The target is the TonB C-terminal domain-containing protein from Vibrio.

Target sequence: MKAFYIFLFMISPALADDSQVNPIAKKIKSQIVKKLDNSSIDYKGFCDVTIEMRHSDTRAKVHRVRTSGDRKLCNFAKKTVKVGKTYKYKFPEKFIRLHITPT

Starting minibinder sequence: QNIDSLSDEAYEIFKDIARGIFRQAREEREGELDAAALMAAFDKELPERGKWSPEEKQILRELFLRYIYFFLYQ

Folding the sequences together gives this model.
């Protein structure tokens, strides 16, 4: 019984959202978090973001963004995710779900 | 690959299956899990949660395989 778990002393949260399994989701979450960090605004609560994607042969396009949670934080997230923006994808994702917290 | 042809309900069942498998894998890391073990768990769970056409199975298996590689090797 040993220190084998020391590097795995994770308070890794359970799989909170799709950023842990999808590279486009990770990219979008990173963009939101980076802009939050730069904003200096003291947001509260959380925002659950659902991004509906539409796919062509090589591009995934943001079709619709829905949010639930703190109004100010969700408005910020919604402004960051642009309807109509496209991403090059290797595998599709019909709905991207993100859990955004202020820090 | 035309994921847009999946019904919203089918996609949500898939997401529930995937979320459960990866959550358990993170919580039970007593030994290493590999791609084969994760895919076997998916193949076991998928028929328990619905009836799937051959096309649906192919789309969902391919998507889950992509999830596996990102989860293990990001």
């Amino acid at each position: 019984m040993k220190a084998f778990y020391i590097f795995l002393f994770m308070i890794s949260p359970a799989l909170a959202d799709d950023s842990q399994v999808n590279p486009i989701a990770k990219k979008i979450k990173s963009q939101i978090v980076k802009k939050l960090d730069n904003s200096s605004i003291d947001y509260k609560g959380f925002c659950d973001v659902t991004i509906e994607m539409r796919h062509s042969d090589t591009r995934a396009k943001v079709h619709r963004v829905r949010t639930s949670g703190d109004r100010k934080l969700c408005n910020f997230a919604k402004k960051t995710v642009k309807v109509g923006k496209t991403y090059k994808y290797k595998f599709p994702e019909k709905f991207i779900r993100l859990h955004i917290t202020p820090t | 690959q035309n994921i847009d042809s999946l019904s919203d309900e089918a996609y949500e069942i898939f997401k529930d299956i995937a979320r459960g498998i990866f959550r358990q894998a993170r919580e039970e890391r007593e030994g290493e899990l590999d791609a084969a073990a994760l895919m076997a768990a998916f193949d076991k769970e998928l028929p328990e949660r619905g009836k799937w056409s051959p096309e649906e199975k192919q789309i969902l298996r391919e998507l889950f395989l992509r999830y596996i590689y990102f989860f293990l090797y990001q």

Every structure and every effect on binding described here was predicted by computation, and none was measured.

The first mutant, D8W+F22E, had a predicted affinity similar to that of the starting design, which was kept. Both edits lay in the binder's first helix, where D8 had formed a salt bridge with target K94 and rested against F95, while F22 had packed on target L15 and V21. Tryptophan cannot make that salt bridge, and glutamate is a poor partner for aliphatic side chains. The mutant could not be placed reliably on the target, though, so its contacts could not explain the unchanged outcome.

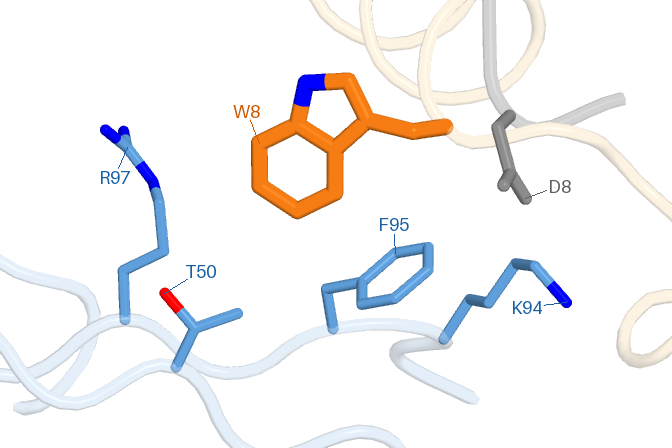
D8W near target T50, K94, F95 and R97, with the old side chain gray, the new one orange and target residues blue. The close-ups each come from a single predicted structure, whose polar contacts are dashed; only those that persist from model to model count as bonds in the text.

With I3H+D8V+Y67H, the predicted association seemed to deteriorate, and the edits were dropped. Binder I3, in the N-terminal loop, had nestled against target H55, P92 and K94. Y67, in the third helix, had touched target V21 and F91 and hydrogen-bonded to E93. These contacts and the D8 salt bridge were all disturbed at once, and with no dependable pose, no single edit could be blamed.

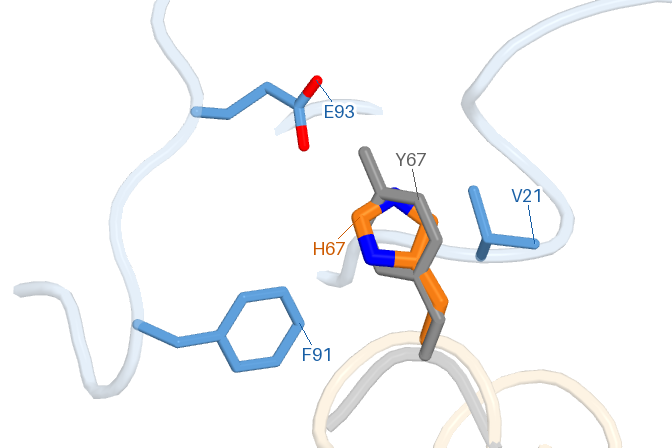
Y67H overlaid on the earlier design's pose, with target V21, F91 and E93.

What I3V+Y67R did to predicted binding was improve it greatly, making this the best design so far. Binder V3 kept the isoleucine's partners. R67 still lay against target F91 but turned the hydrogen bond with E93 into a salt bridge, plausibly a better match for that carboxylate. The pose also shifted: binder Q1 settled on target H55 and S56, and binder R66 on P92, while binder F22, L63 and F70 left target L15, F91 and Q20, respectively.

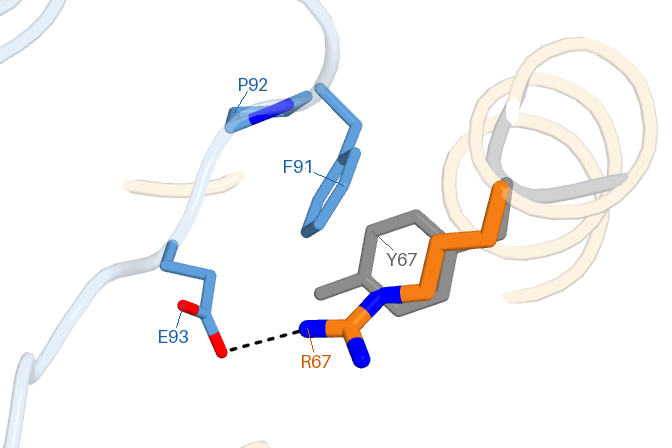
Y67R with target F91, P92 and E93, the old binder superposed on the new pose.

By the model's reckoning, L63D+F70Q was a much weaker binder than the best design so far, and it was discarded. In the third helix, L63 had only grazed target P92, but F70 had packed against P23, K90 and F91. No trustworthy pose emerged. Placing polar groups against a patch of proline and aromatic rings probably cost hydrophobic contact, although the two edits were not separated.

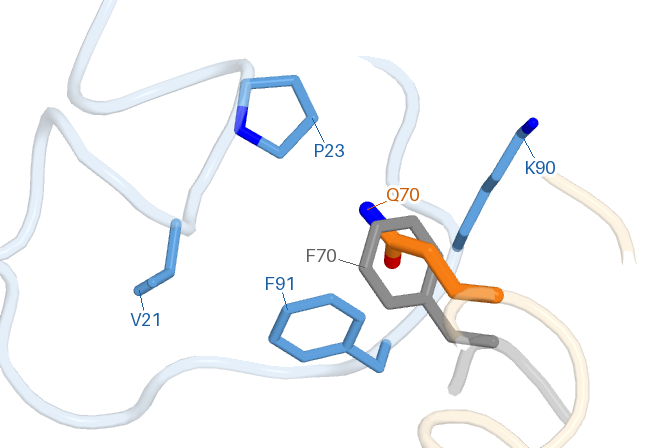
F70Q with target V21, P23, K90 and F91.

For predicted binding, the reversion R67Y was very harmful, so arginine stayed. Tyrosine could not supply the salt bridge to target E93, and the pose became uncertain. Because binder V3 was still present, this mutant showed that the earlier gain depended on R67.

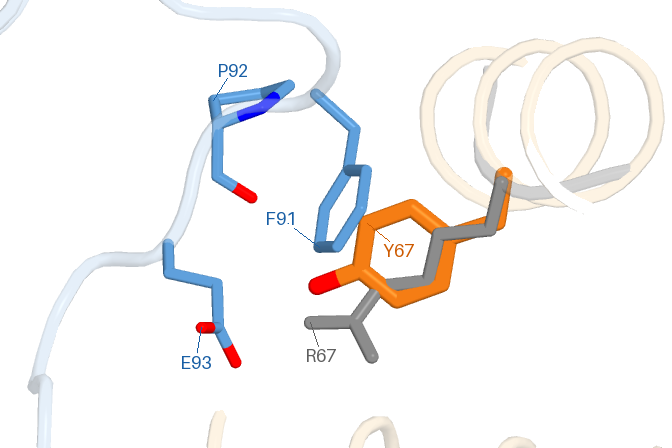
R67Y overlaid on the earlier design's pose, with target F91, P92 and E93.

Mutant Q1E+R66E+F70Y had a far lower predicted affinity than the best design so far and was set aside. Binder Q1 had made a backbone-to-backbone hydrogen bond with target H55, while binder R66 had bonded to the backbone of target K90 and leaned on P92. The edits added two acids and a hydroxyl, but without a settled pose their effects could not be told apart.

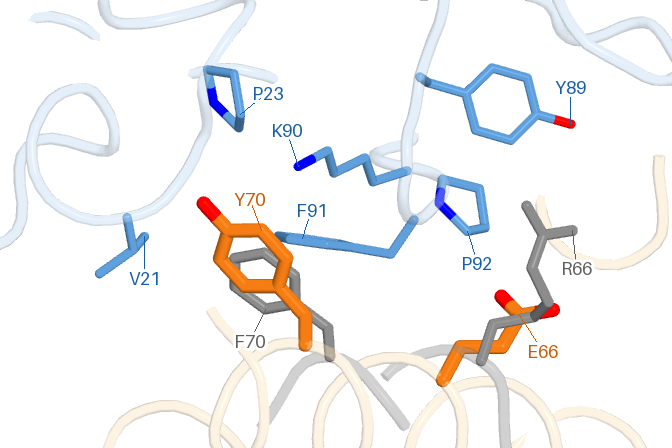
F70Y and R66E with target V21, P23, Y89, K90, F91 and P92.

With L6A, the modelled association seemed to deteriorate sharply, and leucine was retained. This binder loop residue had touched the target only through a backbone hydrogen bond to K94, which alanine could also make, yet the mutant had no reliable pose. The contacts did not explain the loss; perhaps the leucine side chain held the loop in shape.

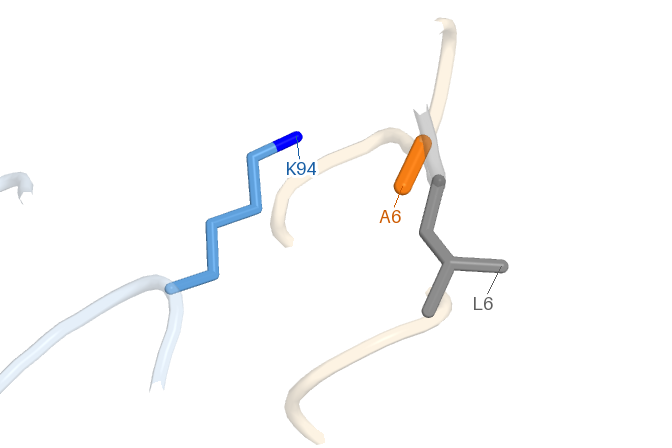
L6A overlaid on the earlier design's pose, with target K94.

What F70Y alone did to predicted binding was improve it, and it became the best design so far. Binder Y70 covered target P23, K90 and F91 as phenylalanine had, while binder R23 picked up target A14 and binder F71 reached F91. The hydroxyl gained no hydrogen bond to the target, so the benefit may have come from subtly better seating. The result also pointed to Q1E, R66E or both as the trouble in the earlier triple mutant.

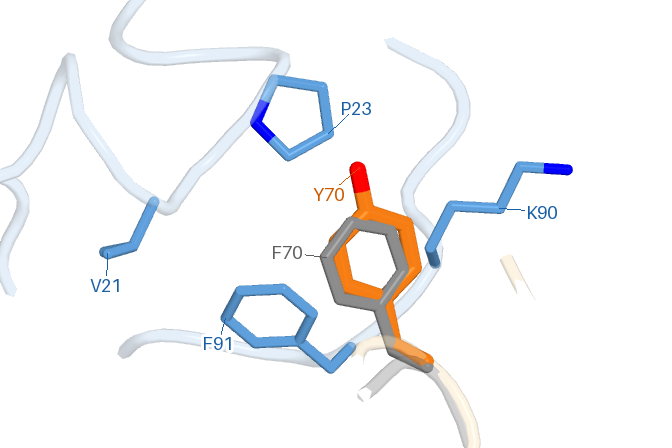
F70Y with target V21, P23, K90 and F91.

V3Y+R66Y was computed to bind far more weakly than the best design so far and was rejected. Binder V3 had sat among target H55, P92 and K94, and binder R66 beside K90 and P92. Either new ring might have crowded this region, but the pose was too uncertain to tell.

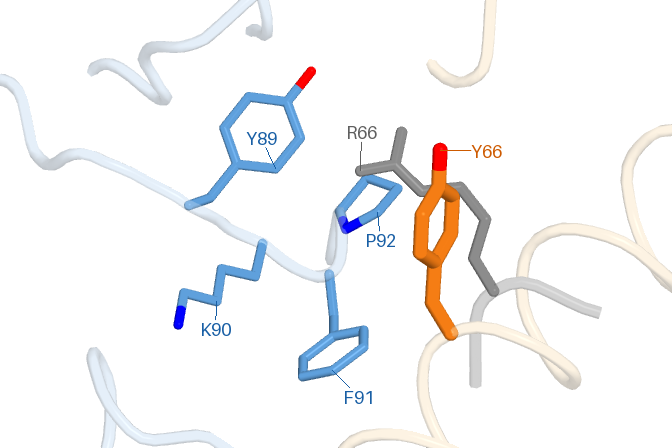
R66Y with target Y89, K90, F91 and P92.

For predicted binding, A35E was inconsequential, and it was not kept. Neither side chain at this position in the binder's second helix made steady contact with the target. Binder R23 let go of target A14, which suggested that this contact mattered little.

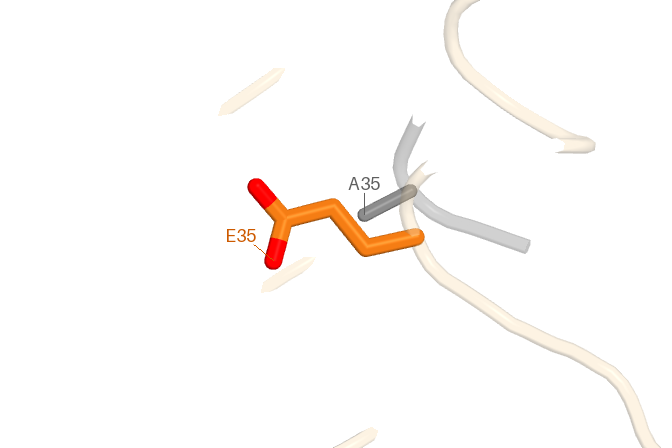
A35E, with no target residue close enough to draw.

Mutant E27A+A37T+E48R had a predicted affinity similar to that of the best design so far, which stayed in place. None of these positions in the binder's first two helices engaged the target consistently, before or after. A few contacts elsewhere faded without evident cost, including the hydrogen bond from binder Y11 to target E93.

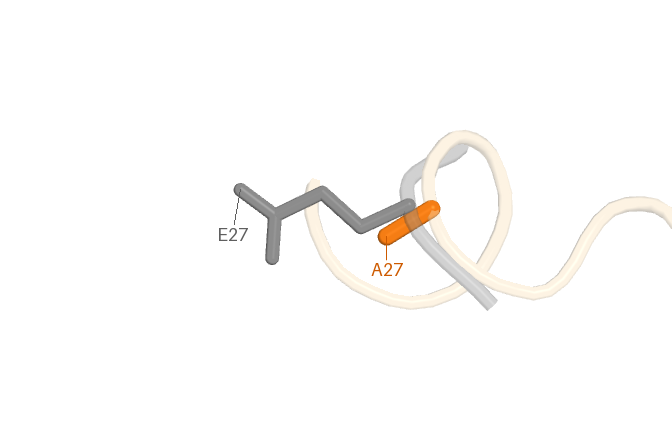
E27A, with no target residue close enough to draw.

With V3I+Y11R, the predicted association seemed to deteriorate badly, and neither edit was carried forward. Binder Y11, in the first helix, had lain across target E93, K94 and F95, hydrogen-bonding to E93 and the backbone of K94. Arginine might have paired with E93, but no convincing pose appeared. Losing the ring was a plausible cause, though the larger side chain at binder position 3 could have contributed.

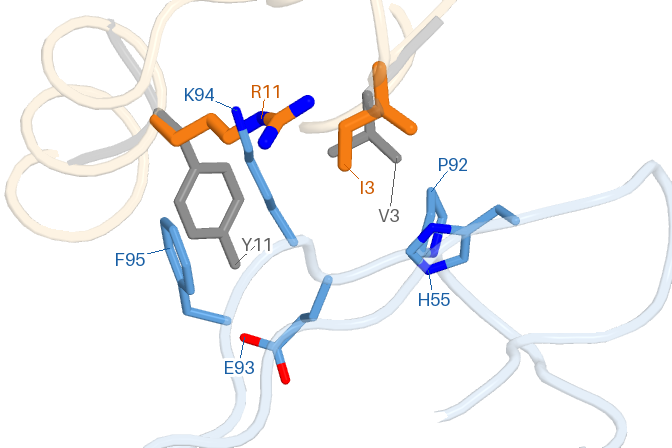
Y11R and V3I overlaid on the earlier design's pose, with target H55, P92, E93, K94 and F95.

What D4E+K15Y+D43E did to predicted binding was reduce it greatly, so the mutant was dropped. Binder E4 kept the aspartate's hydrogen bonds to target H55 but lost its contact with R54, and position 43 remained off the interface. In the first helix, binder K15 had bridged target D18 and E93 and bonded to the backbone of F95. Y15 managed only a hydrogen bond to D18 and packing on D18 and R97, and neighboring binder Y11 lost its bond to the target K94 backbone. New contacts with target Q20 and V21 did not compensate. Removing the charge between two acids was the likeliest cause, though it was not isolated.

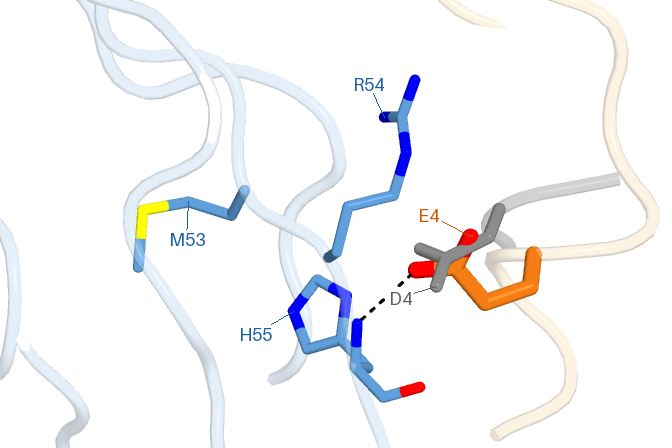
D4E with target M53, R54 and H55.

By the model's reckoning, V3I+Y11F+R67K was a much weaker binder than the best design so far, and it was discarded. Each edit looked conservative, but binder F11 lacked the hydroxyl for bonding to target E93 and K94, and binder K67 had less reach and fewer hydrogen-bond donors than arginine. With the pose unresolved and V3I again present, the blame could not be divided.

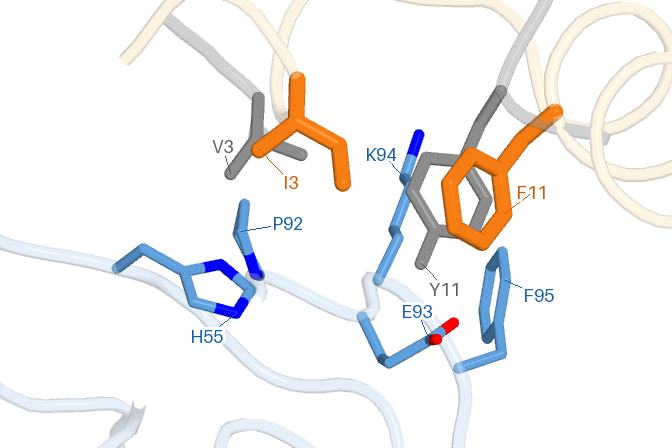
Y11F and V3I with target H55, P92, E93, K94 and F95.

For predicted binding, E12M+L33V+Y73N was beneficial, giving a new best design so far. Only binder position 12, in the first helix, touched the target: it traded a salt bridge with R97 for methionine packing on F95. Binder K15 also packed against target E93, while binder R23 and F71 lost their contacts. Covering an aromatic ring may have been worth more than the ion pair, but indirect effects of the other two edits could not be excluded.

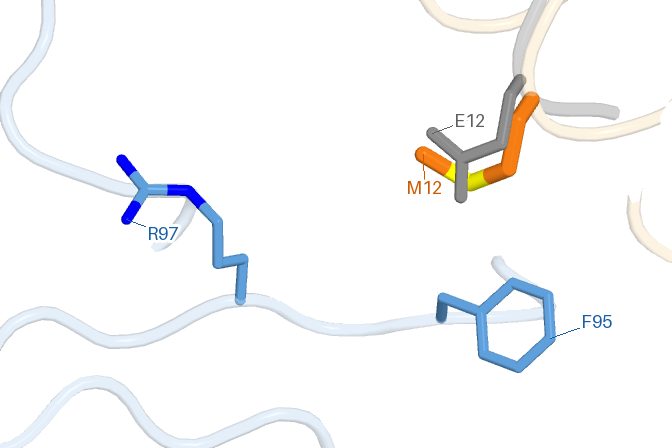
E12M with target F95 and R97.

Mutant K57L+R66A had a predicted affinity similar to that of the best design so far and was not adopted. Binder position 57 made no lasting target contact. A66 gave up the hydrogen bond to the target K90 backbone and merely brushed F91 and P92. The arginine's contacts thus appeared dispensable, hinting that any earlier harm at this position came from the side chain introduced.

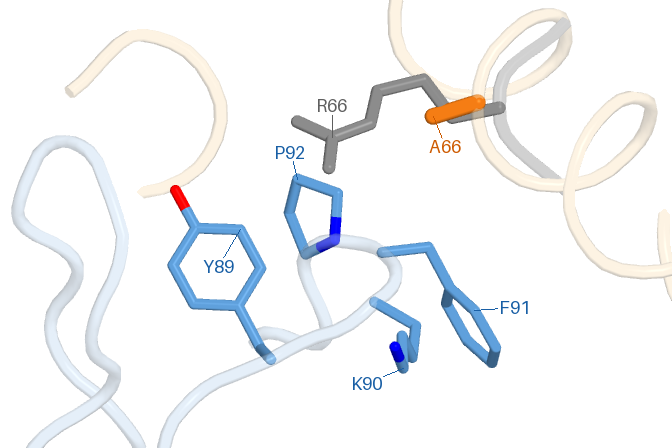
R66A with target Y89, K90, F91 and P92.

With K15R+E27D, the predicted association seemed to deteriorate severely, and the edits were rejected. Binder E27 had by now come to rest on target S12, and aspartate shortened its reach. Arginine preserved the charge of binder K15, but its broad head may not have fitted where lysine joined target D18, E93 and the F95 backbone. No reliable pose was available to check either idea.

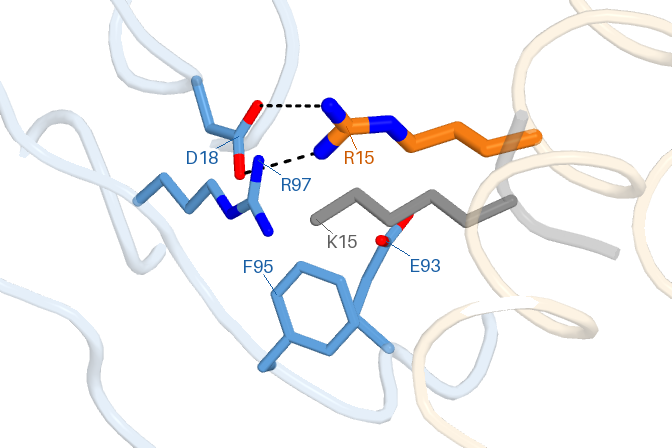
K15R with target D18, E93, F95 and R97.

What V3Y alone did to predicted binding was reduce it drastically, so valine stayed. Binder V3 had been tucked against target H55 and P92, and with tyrosine the binder no longer found a well-defined position. The site probably lacked room for a ring, and this edit could by itself have accounted for the V3Y+R66Y result.

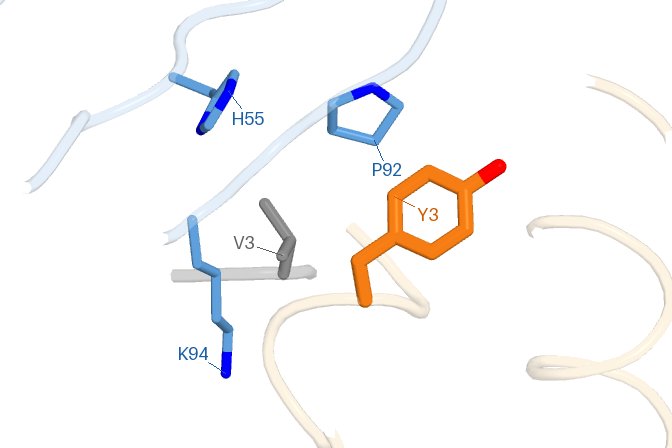
V3Y with target H55, P92 and K94.

E27A+A35E+R66I was computed to be a weaker binder than the best design so far and was not kept. Binder A27 lost target S12, and E35 stayed clear of the target. Binder I66 packed on target F91 and P92 without bonding to K90. Binder D4 gained a backbone hydrogen bond to target K94, but binder Y70 slipped off P23. Since alanine had been tolerated at position 66, the branched isoleucine may have disturbed nearby packing, though the lost S12 contact could also have counted.

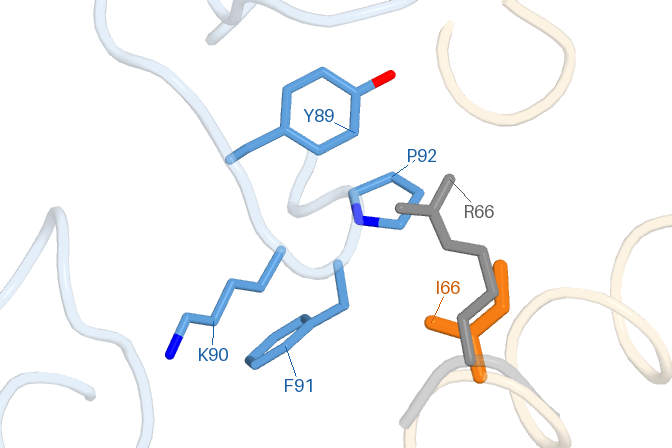
R66I with target Y89, K90, F91 and P92.

The best design overall carried I3V+E12M+L33V+Y67R+F70Y+Y73N. It was predicted to bind far better than the starting design, through a confidently modelled interface.

Final sequence: QNVDSLSDEAYMIFKDIARGIFRQAREEREGEVDAAALMAAFDKELPERGKWSPEEKQILRELFLRRIYYFLNQ

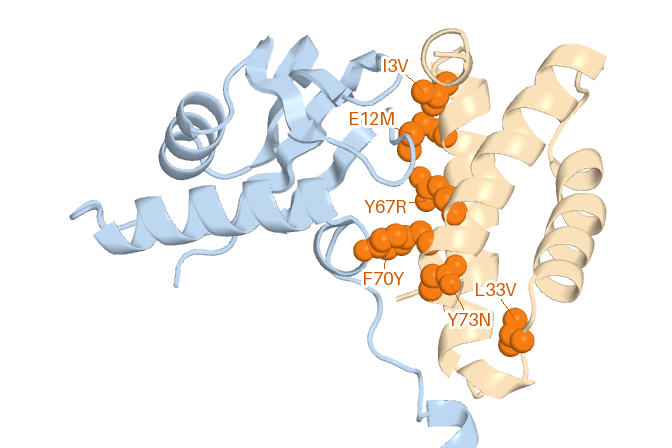
The final complex, target pale blue and binder pale orange, with side chains that differ from the start as orange spheres.

The predictions favored a binder that gripped the target from K90 to F95, with positive charge around E93. Arginine at binder position 67 had the most direct support, and lysine at 15 linked target E93 to D18. Alongside them, the favored design had tyrosine at 11 lying across target E93 to F95, tyrosine at 70 on P23, K90 and F91, and, less certainly, methionine at 12 on F95. Its N-terminal loop used a small valine at 3 against target H55 and P92, aspartate at 4 bonding to H55, and leucine at 6.

The changes most clearly disfavored were tyrosine at binder position 3 or 67 and alanine at 6. Mutants that replaced binder Y11 or K15, even conservatively, put polar residues at both 63 and 70, or put acids at both 1 and 66 also fared badly, though these edits always came in combination. Position 66 tolerated alanine, and the edits that left predicted binding unchanged lay mostly away from the interface.